# Mutating a minibinder against UPF0122 protein GX195_01305

The target is UPF0122 protein GX195_01305 from Bacillota, or possibly one domain of it.

Target sequence: MEKTVRMSLLFDFYGPLLTERQQEVYEMYFHDDLSLGEIGEQLGVSRQAVYDILRRSAAIVEEYEEKLALAAKHGERTAKLEQLMAVLEKLEALYQQREELAEERELLCRARQQLQEIISES

Starting binder: SNLSPEERKAREIDSFFERFPVWAPRDRAEREARFRARTEAYEAAKAAGTLTPEVRAEIWEERPMDPEQQAFTDEAQSLA

Predicted complex (target, then binder):
């Protein structure tokens, strides 16, 4: 996984544990794609101070993930649900060729929609 | 309790994991709106030529972590 993508994912889980300043710097850098200099100009601090805040914030979220594994566990659960979705999609396609199975197709469609809602809520 | 110390610790981690605050939707929206408003205020002051050190400090004034957020942070640290 690309490091910038990983850092954004970890922020979704561990952002609440950062101070407001850390959250702002993290979002300016990873989400808004601002340079360290641009962030420093906005906040009225040196470029080095911005780097120190960002480095510390990244270390905090990585330390929590190492101990709690929330993102990894979420990823594992999501992968299993997507595998189940793929099976349902295959069954639905097979039943599409069988007009006598219209009720079964409707049940599969409902099951797939419910599973999609579970995946989207995660 | 019949649980060993290690089993008890594992249950505490699982219980914390189930309660861990993924950003509550309202709280996330409020934080994002505040962040956007502060960014817009900064850009407006800069464009208008009214950005002073005092105005910049006011725009980016830090708020302390609220007690509920602090309690979750303390609990997470104790599990580590």
């Amino acid at each position: 996984m690309e490091k910038t993508v990983r850092m954004s994912l970890l922020f979704d889980f561990y952002g609440p544990l950062l101070t407001e300043r850390q959250q702002e710097v993290y979002e300016m850098y990873f989400h808004d794609d601002l340079s360290l200099g641009e962030i420093g100009e906005q906040l009225g601090v040196s470029r080095q101070a911005v780097y120190d805040i960002l480095r510390r914030s990244a270390a905090i979220v990585e330390e929590y993930e190492e101990k709690l594994a929330l993102a990894a566990k979420h990823g594992e659960r999501t992968a299993k649900l997507e595998q189940l979705m793929a099976v349902l999609e295959k069954l639905e396609a097979l039943y599409q060729q069988r007009e006598e199975l219209a009720e079964e197709r409707e049940l599969l469609c409902r099951a797939r929609q419910q599973l999609q809602e579970i995946i989207s809520e995660s | 309790s019949n649980l060993s110390p290690e089993e008890r610790k594992a249950r505490e981690i699982d219980s914390f994991f189930e309660r861990f605050p993924v950003w509550a939707p309202r709280d996330r929206a409020e934080r994002e709106a505040r962040f956007r408003a502060r960014t817009e205020a900064y850009e407006a002051a800069k464009a208008a030529g009214t950005l002073t050190p005092e105005v910049r400090a006011e725009i980016w004034e830090e708020r302390p972590m609220d007690p509920e957020q602090q309690a979750f942070t303390d609990e997470a640290q104790s599990l580590a």

Every structure and binding effect described here is predicted, and none has been measured.

## Design 1

Q: Does mutating the binder's aspartate 27 to alanine improve binding?

A: Yes, predicted binding rises sharply. Neither side chain at this first-helix position steadily touches the target, so the effect is probably indirect. Nearby, binder Ala24, Arg28 and Arg31 gain contacts with target Pro16, the Asp12 backbone and Glu20, respectively. This becomes the best design so far, and later mutations build on it.

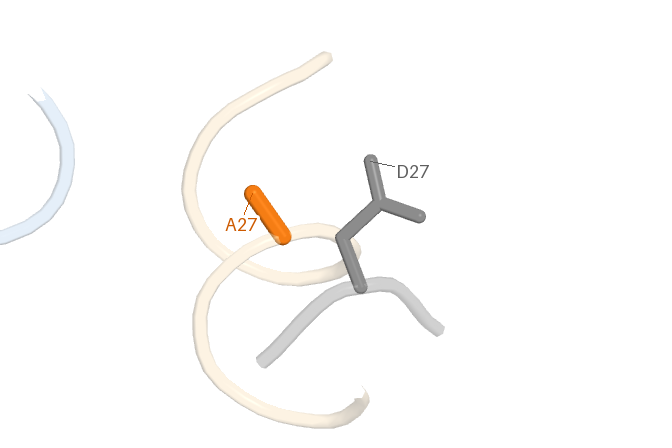
Aspartate 27 to alanine, with the old side chain gray and the new orange; target residues, blue in other close-ups, are too distant to draw. Each close-up shows one of several predicted models, with close polar atoms joined by dashes; the text goes by what most predictions agree on, which may be fewer bonds.

## Design 2

Q: Would threonine 73 to valine give us a better binder?

A: No, the prediction is an equivalent one. In the third helix, a hydrogen bond to the backbone of target Leu17 gives way to packing against that residue, apparently an even trade. Threonine stays.

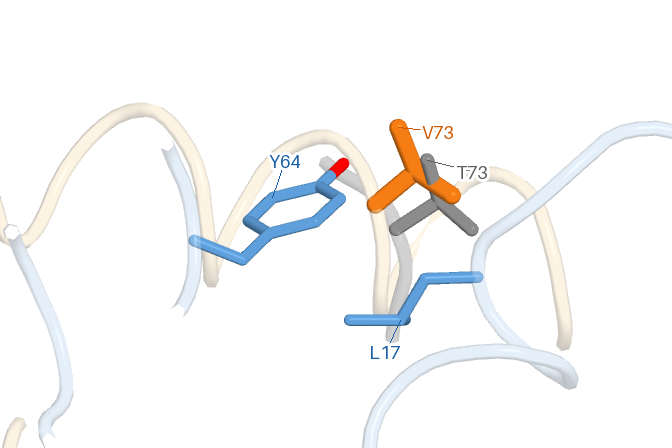
Threonine 73 to valine, beside target Leu17 and Tyr64.

## Design 3

Q: After mutating binder tryptophan 60 to glutamine, does binding go down?

A: Yes, modelled binding falls, so tryptophan stays. Its ring reaches from the second helix to target Glu24, Met28, Gln42 and Leu43. Glutamine hydrogen-bonds to target Arg21 and the Leu43 backbone but packs only against Leu43, and the binder shifts. Those bonds seem a poor substitute for a broad ring.

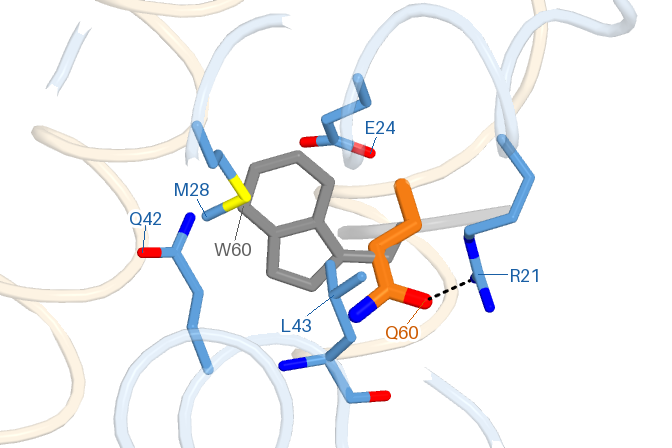
Tryptophan 60 to glutamine, among target Arg21, Glu24, Met28, Gln42 and Leu43.

## Design 4

Q: Good or bad for the binder: arginine 31 to phenylalanine with phenylalanine 72 to lysine?

A: Bad for predicted binding, and both are dropped. Binder Phe31 packs against the target but loses arginine's hydrogen bond to target Gln23 and salt bridge to Glu27. Position 72 only grazes target Leu17, before and after. This pair alone cannot tell us which mutation costs more.

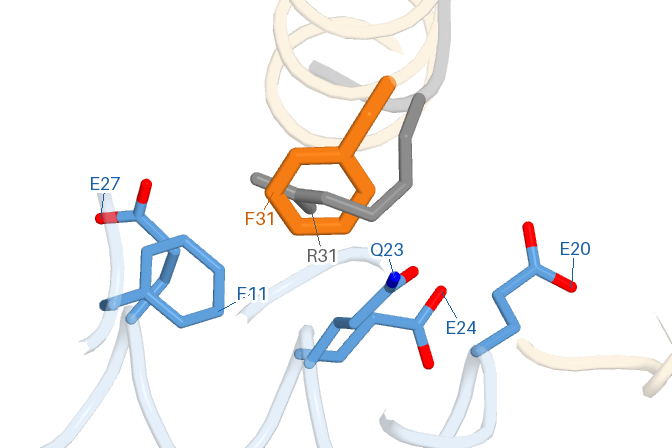
Arginine 31 to phenylalanine, near target Phe11, Gln23 and Glu27.

## Design 5

Q: Should arginine 31 to tryptophan with alanine 76 to glutamate count as a gain-of-binding variant?

A: No, it is predicted to lose binding and is set aside. Binder Trp31 still hydrogen-bonds to target Gln23 but cannot pair charges with Glu27. Binder Glu76 stays against target Tyr64 and adds a salt bridge to Lys67. Either mutation could be responsible.

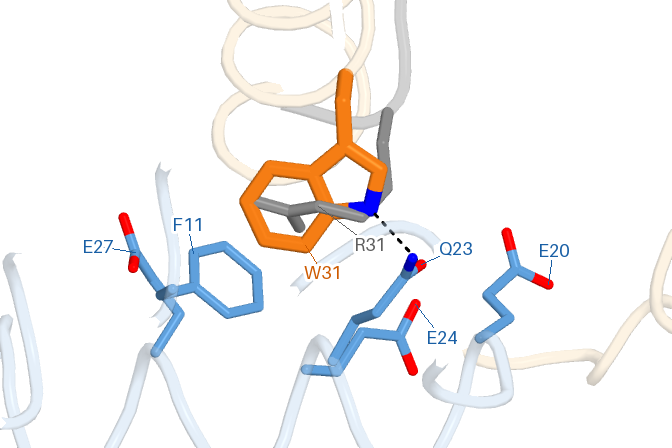
Arginine 31 to tryptophan, near target Phe11, Gln23 and Glu27.

## Design 6

Q: Does isoleucine 13 to tyrosine make the binder hold on better?

A: No, computed binding is worse. Isoleucine skims target Lys73, whereas tyrosine rests on Leu68. Meanwhile binder Arg31 loses its salt bridge to target Glu27, though the contacts offer no clear cause for the decline. Isoleucine remains.

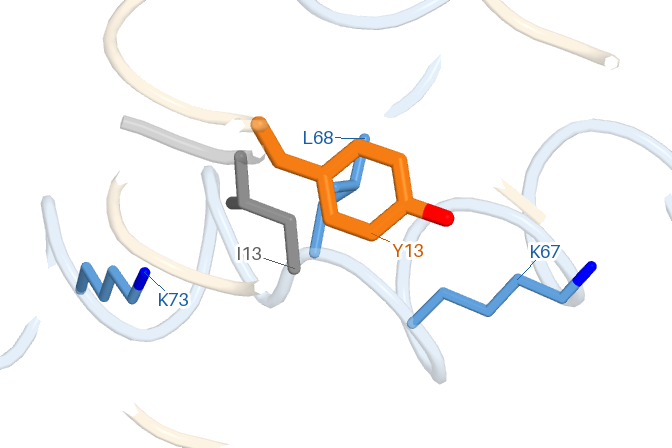
Isoleucine 13 to tyrosine, beside target Lys67, Leu68 and Lys73.

## Design 7

Q: Would phenylalanine 17 to aspartate beat the best design so far?

A: No, the two are predicted to be equivalent. This first-helix position exchanges hydrophobic contact with target Leu70 for a salt bridge to Lys73, which may compensate. The mutation is not kept.

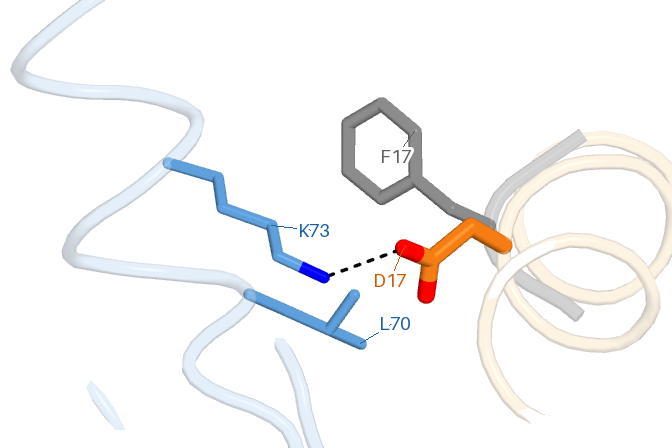
Phenylalanine 17 to aspartate, with target Leu70 and Lys73.

## Design 8

Q: After mutating binder arginine 63 to lysine, does binding drop?

A: No, it is expected to stay level. This loop residue's salt bridge to target Glu20 is replaced by a backbone hydrogen bond, while binder Arg38 pairs with that glutamate, perhaps covering the loss. Arginine stays.

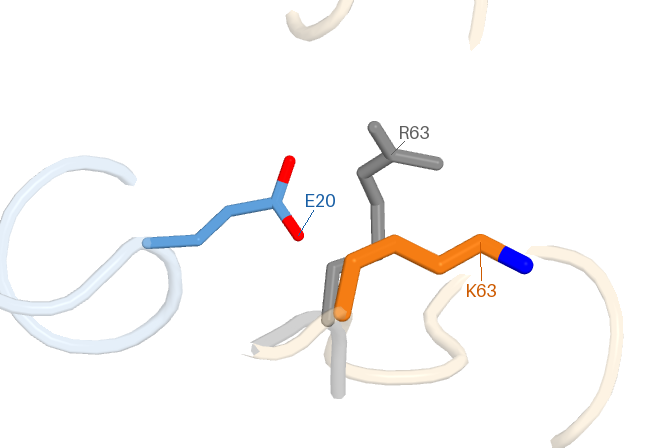
Arginine 63 to lysine, beside target Glu20.

## Design 9

Q: Good or bad for the binder: glutamate 32 to arginine?

A: Bad, the prediction says, so glutamate remains. Glutamate sits near the like charge of target Glu27, and arginine turns that into a salt bridge. But the binder shifts, and its Phe20, Ala24 and Arg28 lose contacts with target Leu17, Pro16 and Asp12. Those losses may outweigh the attraction.

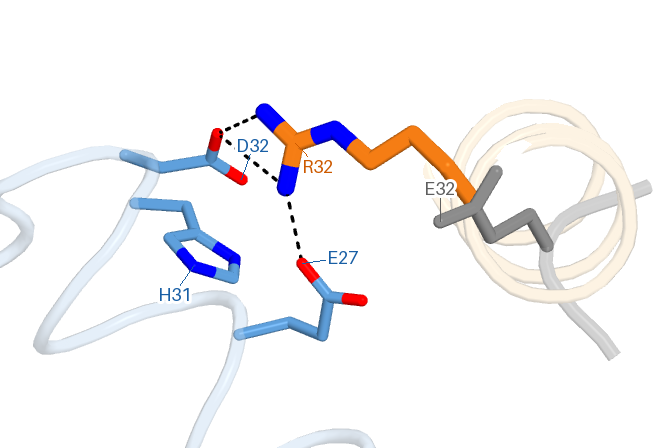
Glutamate 32 to arginine, near target Glu27, His31 and Asp32.

## Design 10

Q: Is glutamine 69 to valine a gain-of-binding mutation?

A: No, it is computed to be neutral and is not kept. Valine's side chain cannot make glutamine's hydrogen bonds from the third helix to the backbone of target Pro16 and Leu18. Binder Arg31 may compensate by bonding to the backbone of target Gly15 and Leu18.

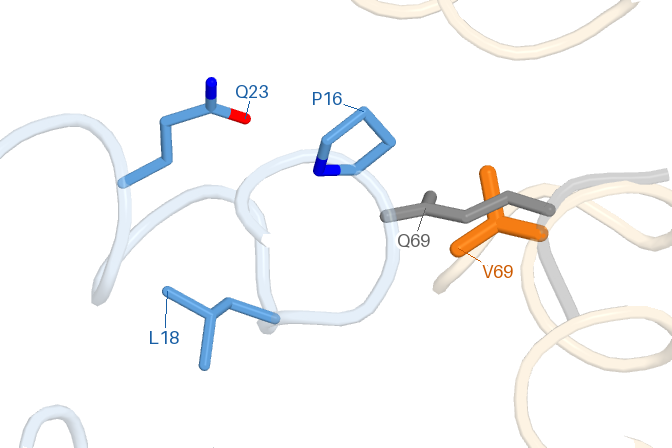
Glutamine 69 to valine, with target Pro16, Leu18 and Gln23.

## Design 11

Q: Does arginine 38 to glutamate with leucine 79 to valine improve the binder?

A: No, predicted binding is far worse, and the binder cannot be placed reliably. Binder Arg38 had paired with target Glu24, while binder Leu79 only brushed target Leu68. Repulsion from the acidic patch is plausible, but neither mutation is tested alone. Both are dropped.

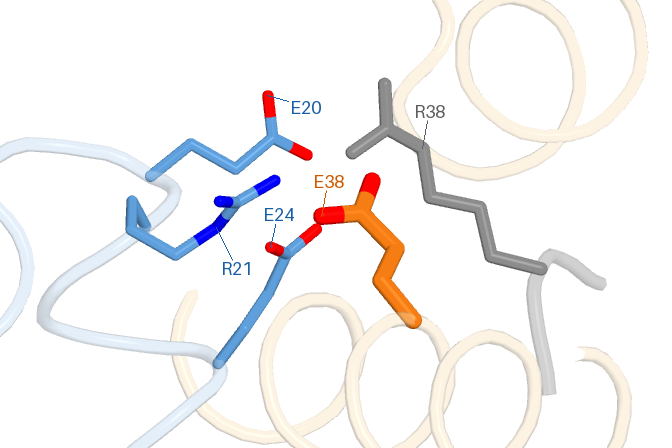
Arginine 38 to glutamate, laid onto the earlier design's pose, with target Glu20, Arg21 and Glu24.

## Design 12

Q: Would arginine 36 to serine with alanine 80 to phenylalanine give us a better binder?

A: No, it is modelled as equivalent, and neither is kept. Serine gives up a salt bridge to target Asp32. At the binder's tail, phenylalanine lies against target Lys67, as alanine did. The effects may be small or may cancel.

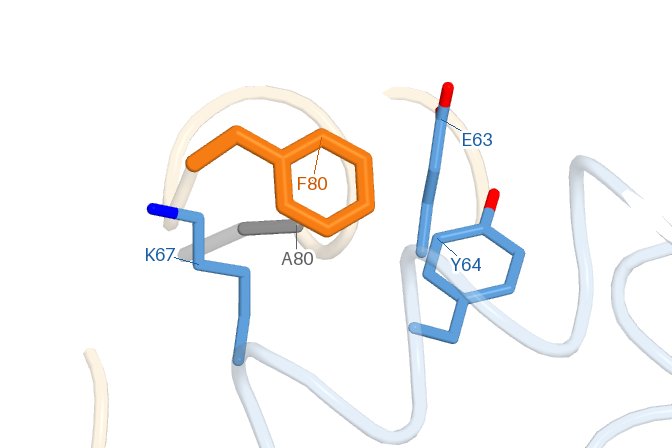
Alanine 80 to phenylalanine, near target Glu63, Tyr64 and Lys67.

## Design 13

Q: After phenylalanine 17 to tyrosine and proline 21 to valine, does binding go down?

A: No, predicted binding goes up instead. Where binder Phe17 touched target Leu70, tyrosine also reaches Phe13, Lys73, His74 and Arg77, hydrogen-bonding to His74. Binder Val21 brushes the target where proline had no steady contact, and binder Glu18 gains a salt bridge to target Arg77. Both mutations join Ala27 in the best design so far.

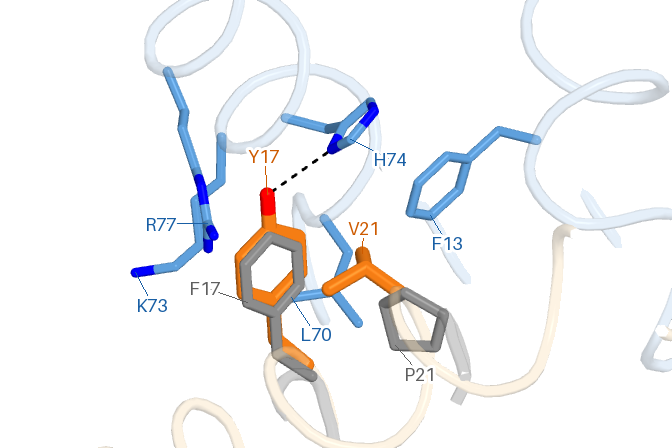
Phenylalanine 17 to tyrosine and proline 21 to valine, with target Phe13, Leu70, Lys73, His74 and Arg77.

## Design 14

Q: Good or bad for this binder: arginine 31 to phenylalanine alone?

A: Neither, by prediction, so arginine stays. The ring lies across target Glu20, Gln23, Glu24 and Glu27, perhaps offsetting the lost polar bonds. This casts suspicion on binder Lys72 in design 4, although the background differs.

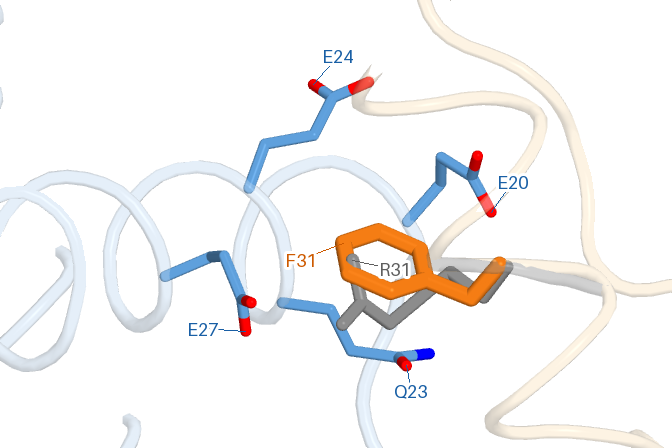
Arginine 31 to phenylalanine, among target Glu20, Gln23, Glu24 and Glu27.

## Design 15

Q: Should phenylalanine 20 to leucine with arginine 34 to glutamate count as a gain?

A: No, the computed effect is neutral. Binder Leu20 keeps target Phe13 but loses Pro16 and Leu17, and position 34 loses its salt bridge to target Glu20. Binder Arg31 takes over that pairing, which may cushion the change. Neither mutation is kept.

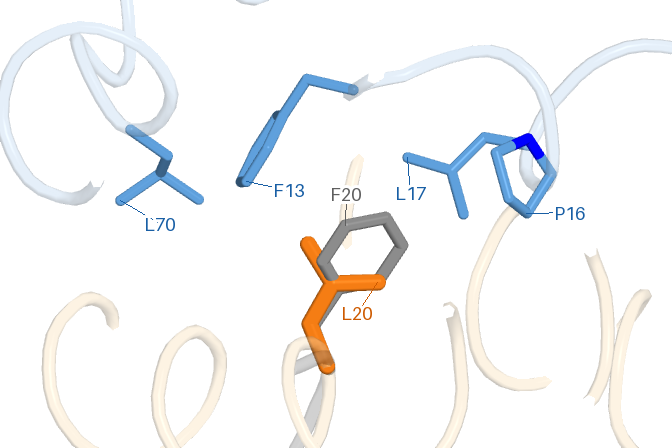
Phenylalanine 20 to leucine, near target Phe13, Pro16 and Leu17.

## Design 16

Q: Does arginine 28 to glutamate make the binder hold on better?

A: No, predicted binding stays about the same. Arginine hydrogen-bonds to the backbone of target Asp12 and Phe13 and rests on Pro16, while glutamate hardly reaches Asp12. The contacts leave this tolerance unexplained. Arginine remains.

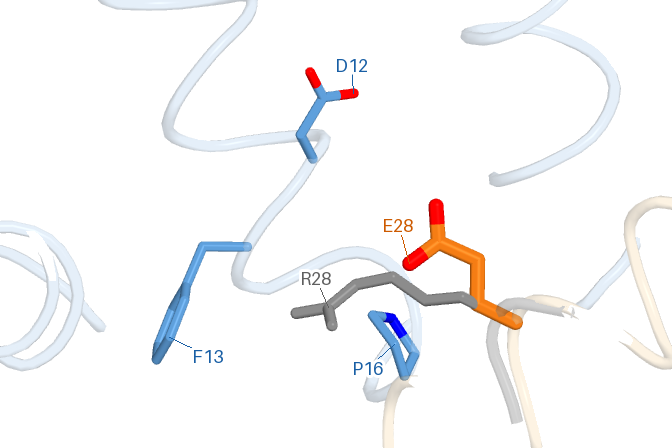
Arginine 28 to glutamate, beside target Asp12, Phe13 and Pro16.

## Design 17

Q: Would mutating tyrosine 17 to phenylalanine give us a better binder?

A: No, an equivalent one is predicted, and tyrosine stays. Phenylalanine loses the hydrogen bond but still contacts target Leu70, Lys73, His74 and Arg77. The hydroxyl thus looks dispensable, pointing to binder Val21 for the earlier gain, possibly because removing proline relaxes the first helix.

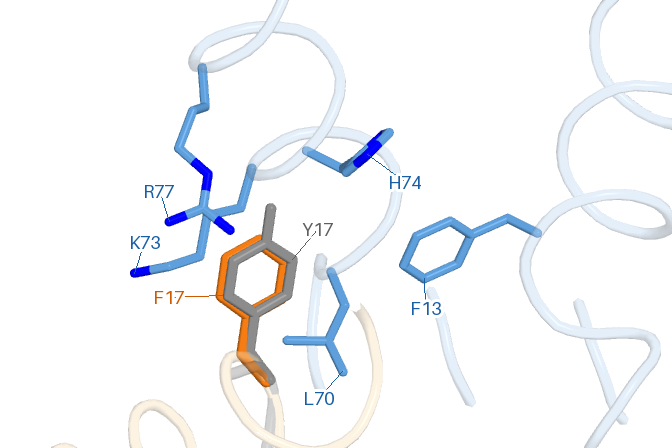
Tyrosine 17 to phenylalanine, among target Phe13, Leu70, Lys73, His74 and Arg77.

## Design 18

Q: After mutating binder threonine 73 to tryptophan, does binding fall?

A: No, modelled binding holds level. Packing against target Leu17, Ile60 and Tyr64 replaces the hydrogen bond to the Leu17 backbone. As with valine, the exchange seems balanced, and threonine stays.

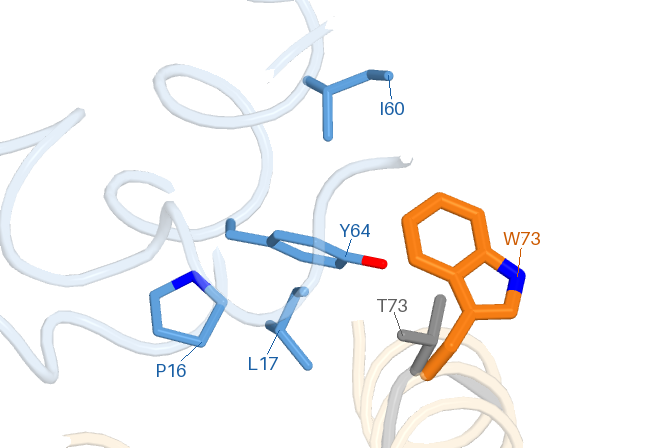
Threonine 73 to tryptophan, near target Leu17, Ile60 and Tyr64.

## Design 19

Q: Good or bad for the binder: glutamate 61 to methionine with glutamine 69 to tryptophan?

A: Neither, as computed, and the pair is not kept. Loop position 61 loses only a faint contact with target Arg21. Binder Trp69 preserves the hydrogen bonds to the target backbone and adds packing against target Leu17, Leu18 and Thr19, without evident benefit.

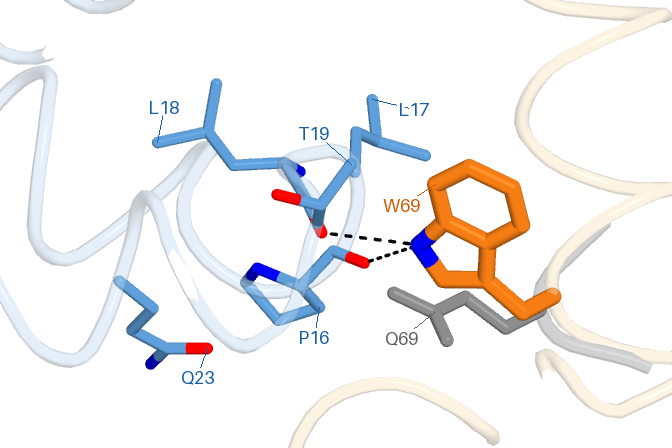
Glutamine 69 to tryptophan, with target Pro16, Leu17, Leu18 and Thr19.

## What the target wants

The best overall is design 13, predicted to bind far better than the start. It carries aspartate 27 to alanine, phenylalanine 17 to tyrosine and proline 21 to valine.

Final binder: SNLSPEERKAREIDSFYERFVVWAPRARAEREARFRARTEAYEAAKAAGTLTPEVRAEIWEERPMDPEQQAFTDEAQSLA

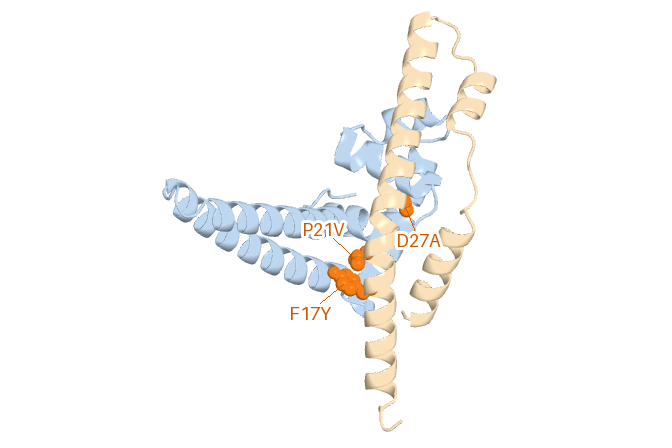
The final complex, with the target pale blue, the binder pale orange and the mutated side chains as orange spheres.

The predictions favor a broad aromatic at binder position 60, covering target Met28 and Leu43. Along the first helix, they favor alanine over aspartate at 27 and probably valine over proline at 21, alongside either tested ring at 17 facing target Leu70 and His74. Binder arginines 31, 34 and 38 meet the acidic patch of target Glu20, Glu24 and Glu27, with 38 apparently the least replaceable. Binder positions 69 and 73 accept either hydrogen bonding or hydrophobic packing.

The predictions disfavor binder Gln60, Tyr13 and Arg32, as well as the pairs Phe31 with Lys72, Trp31 with Glu76 and, above all, Glu38 with Val79.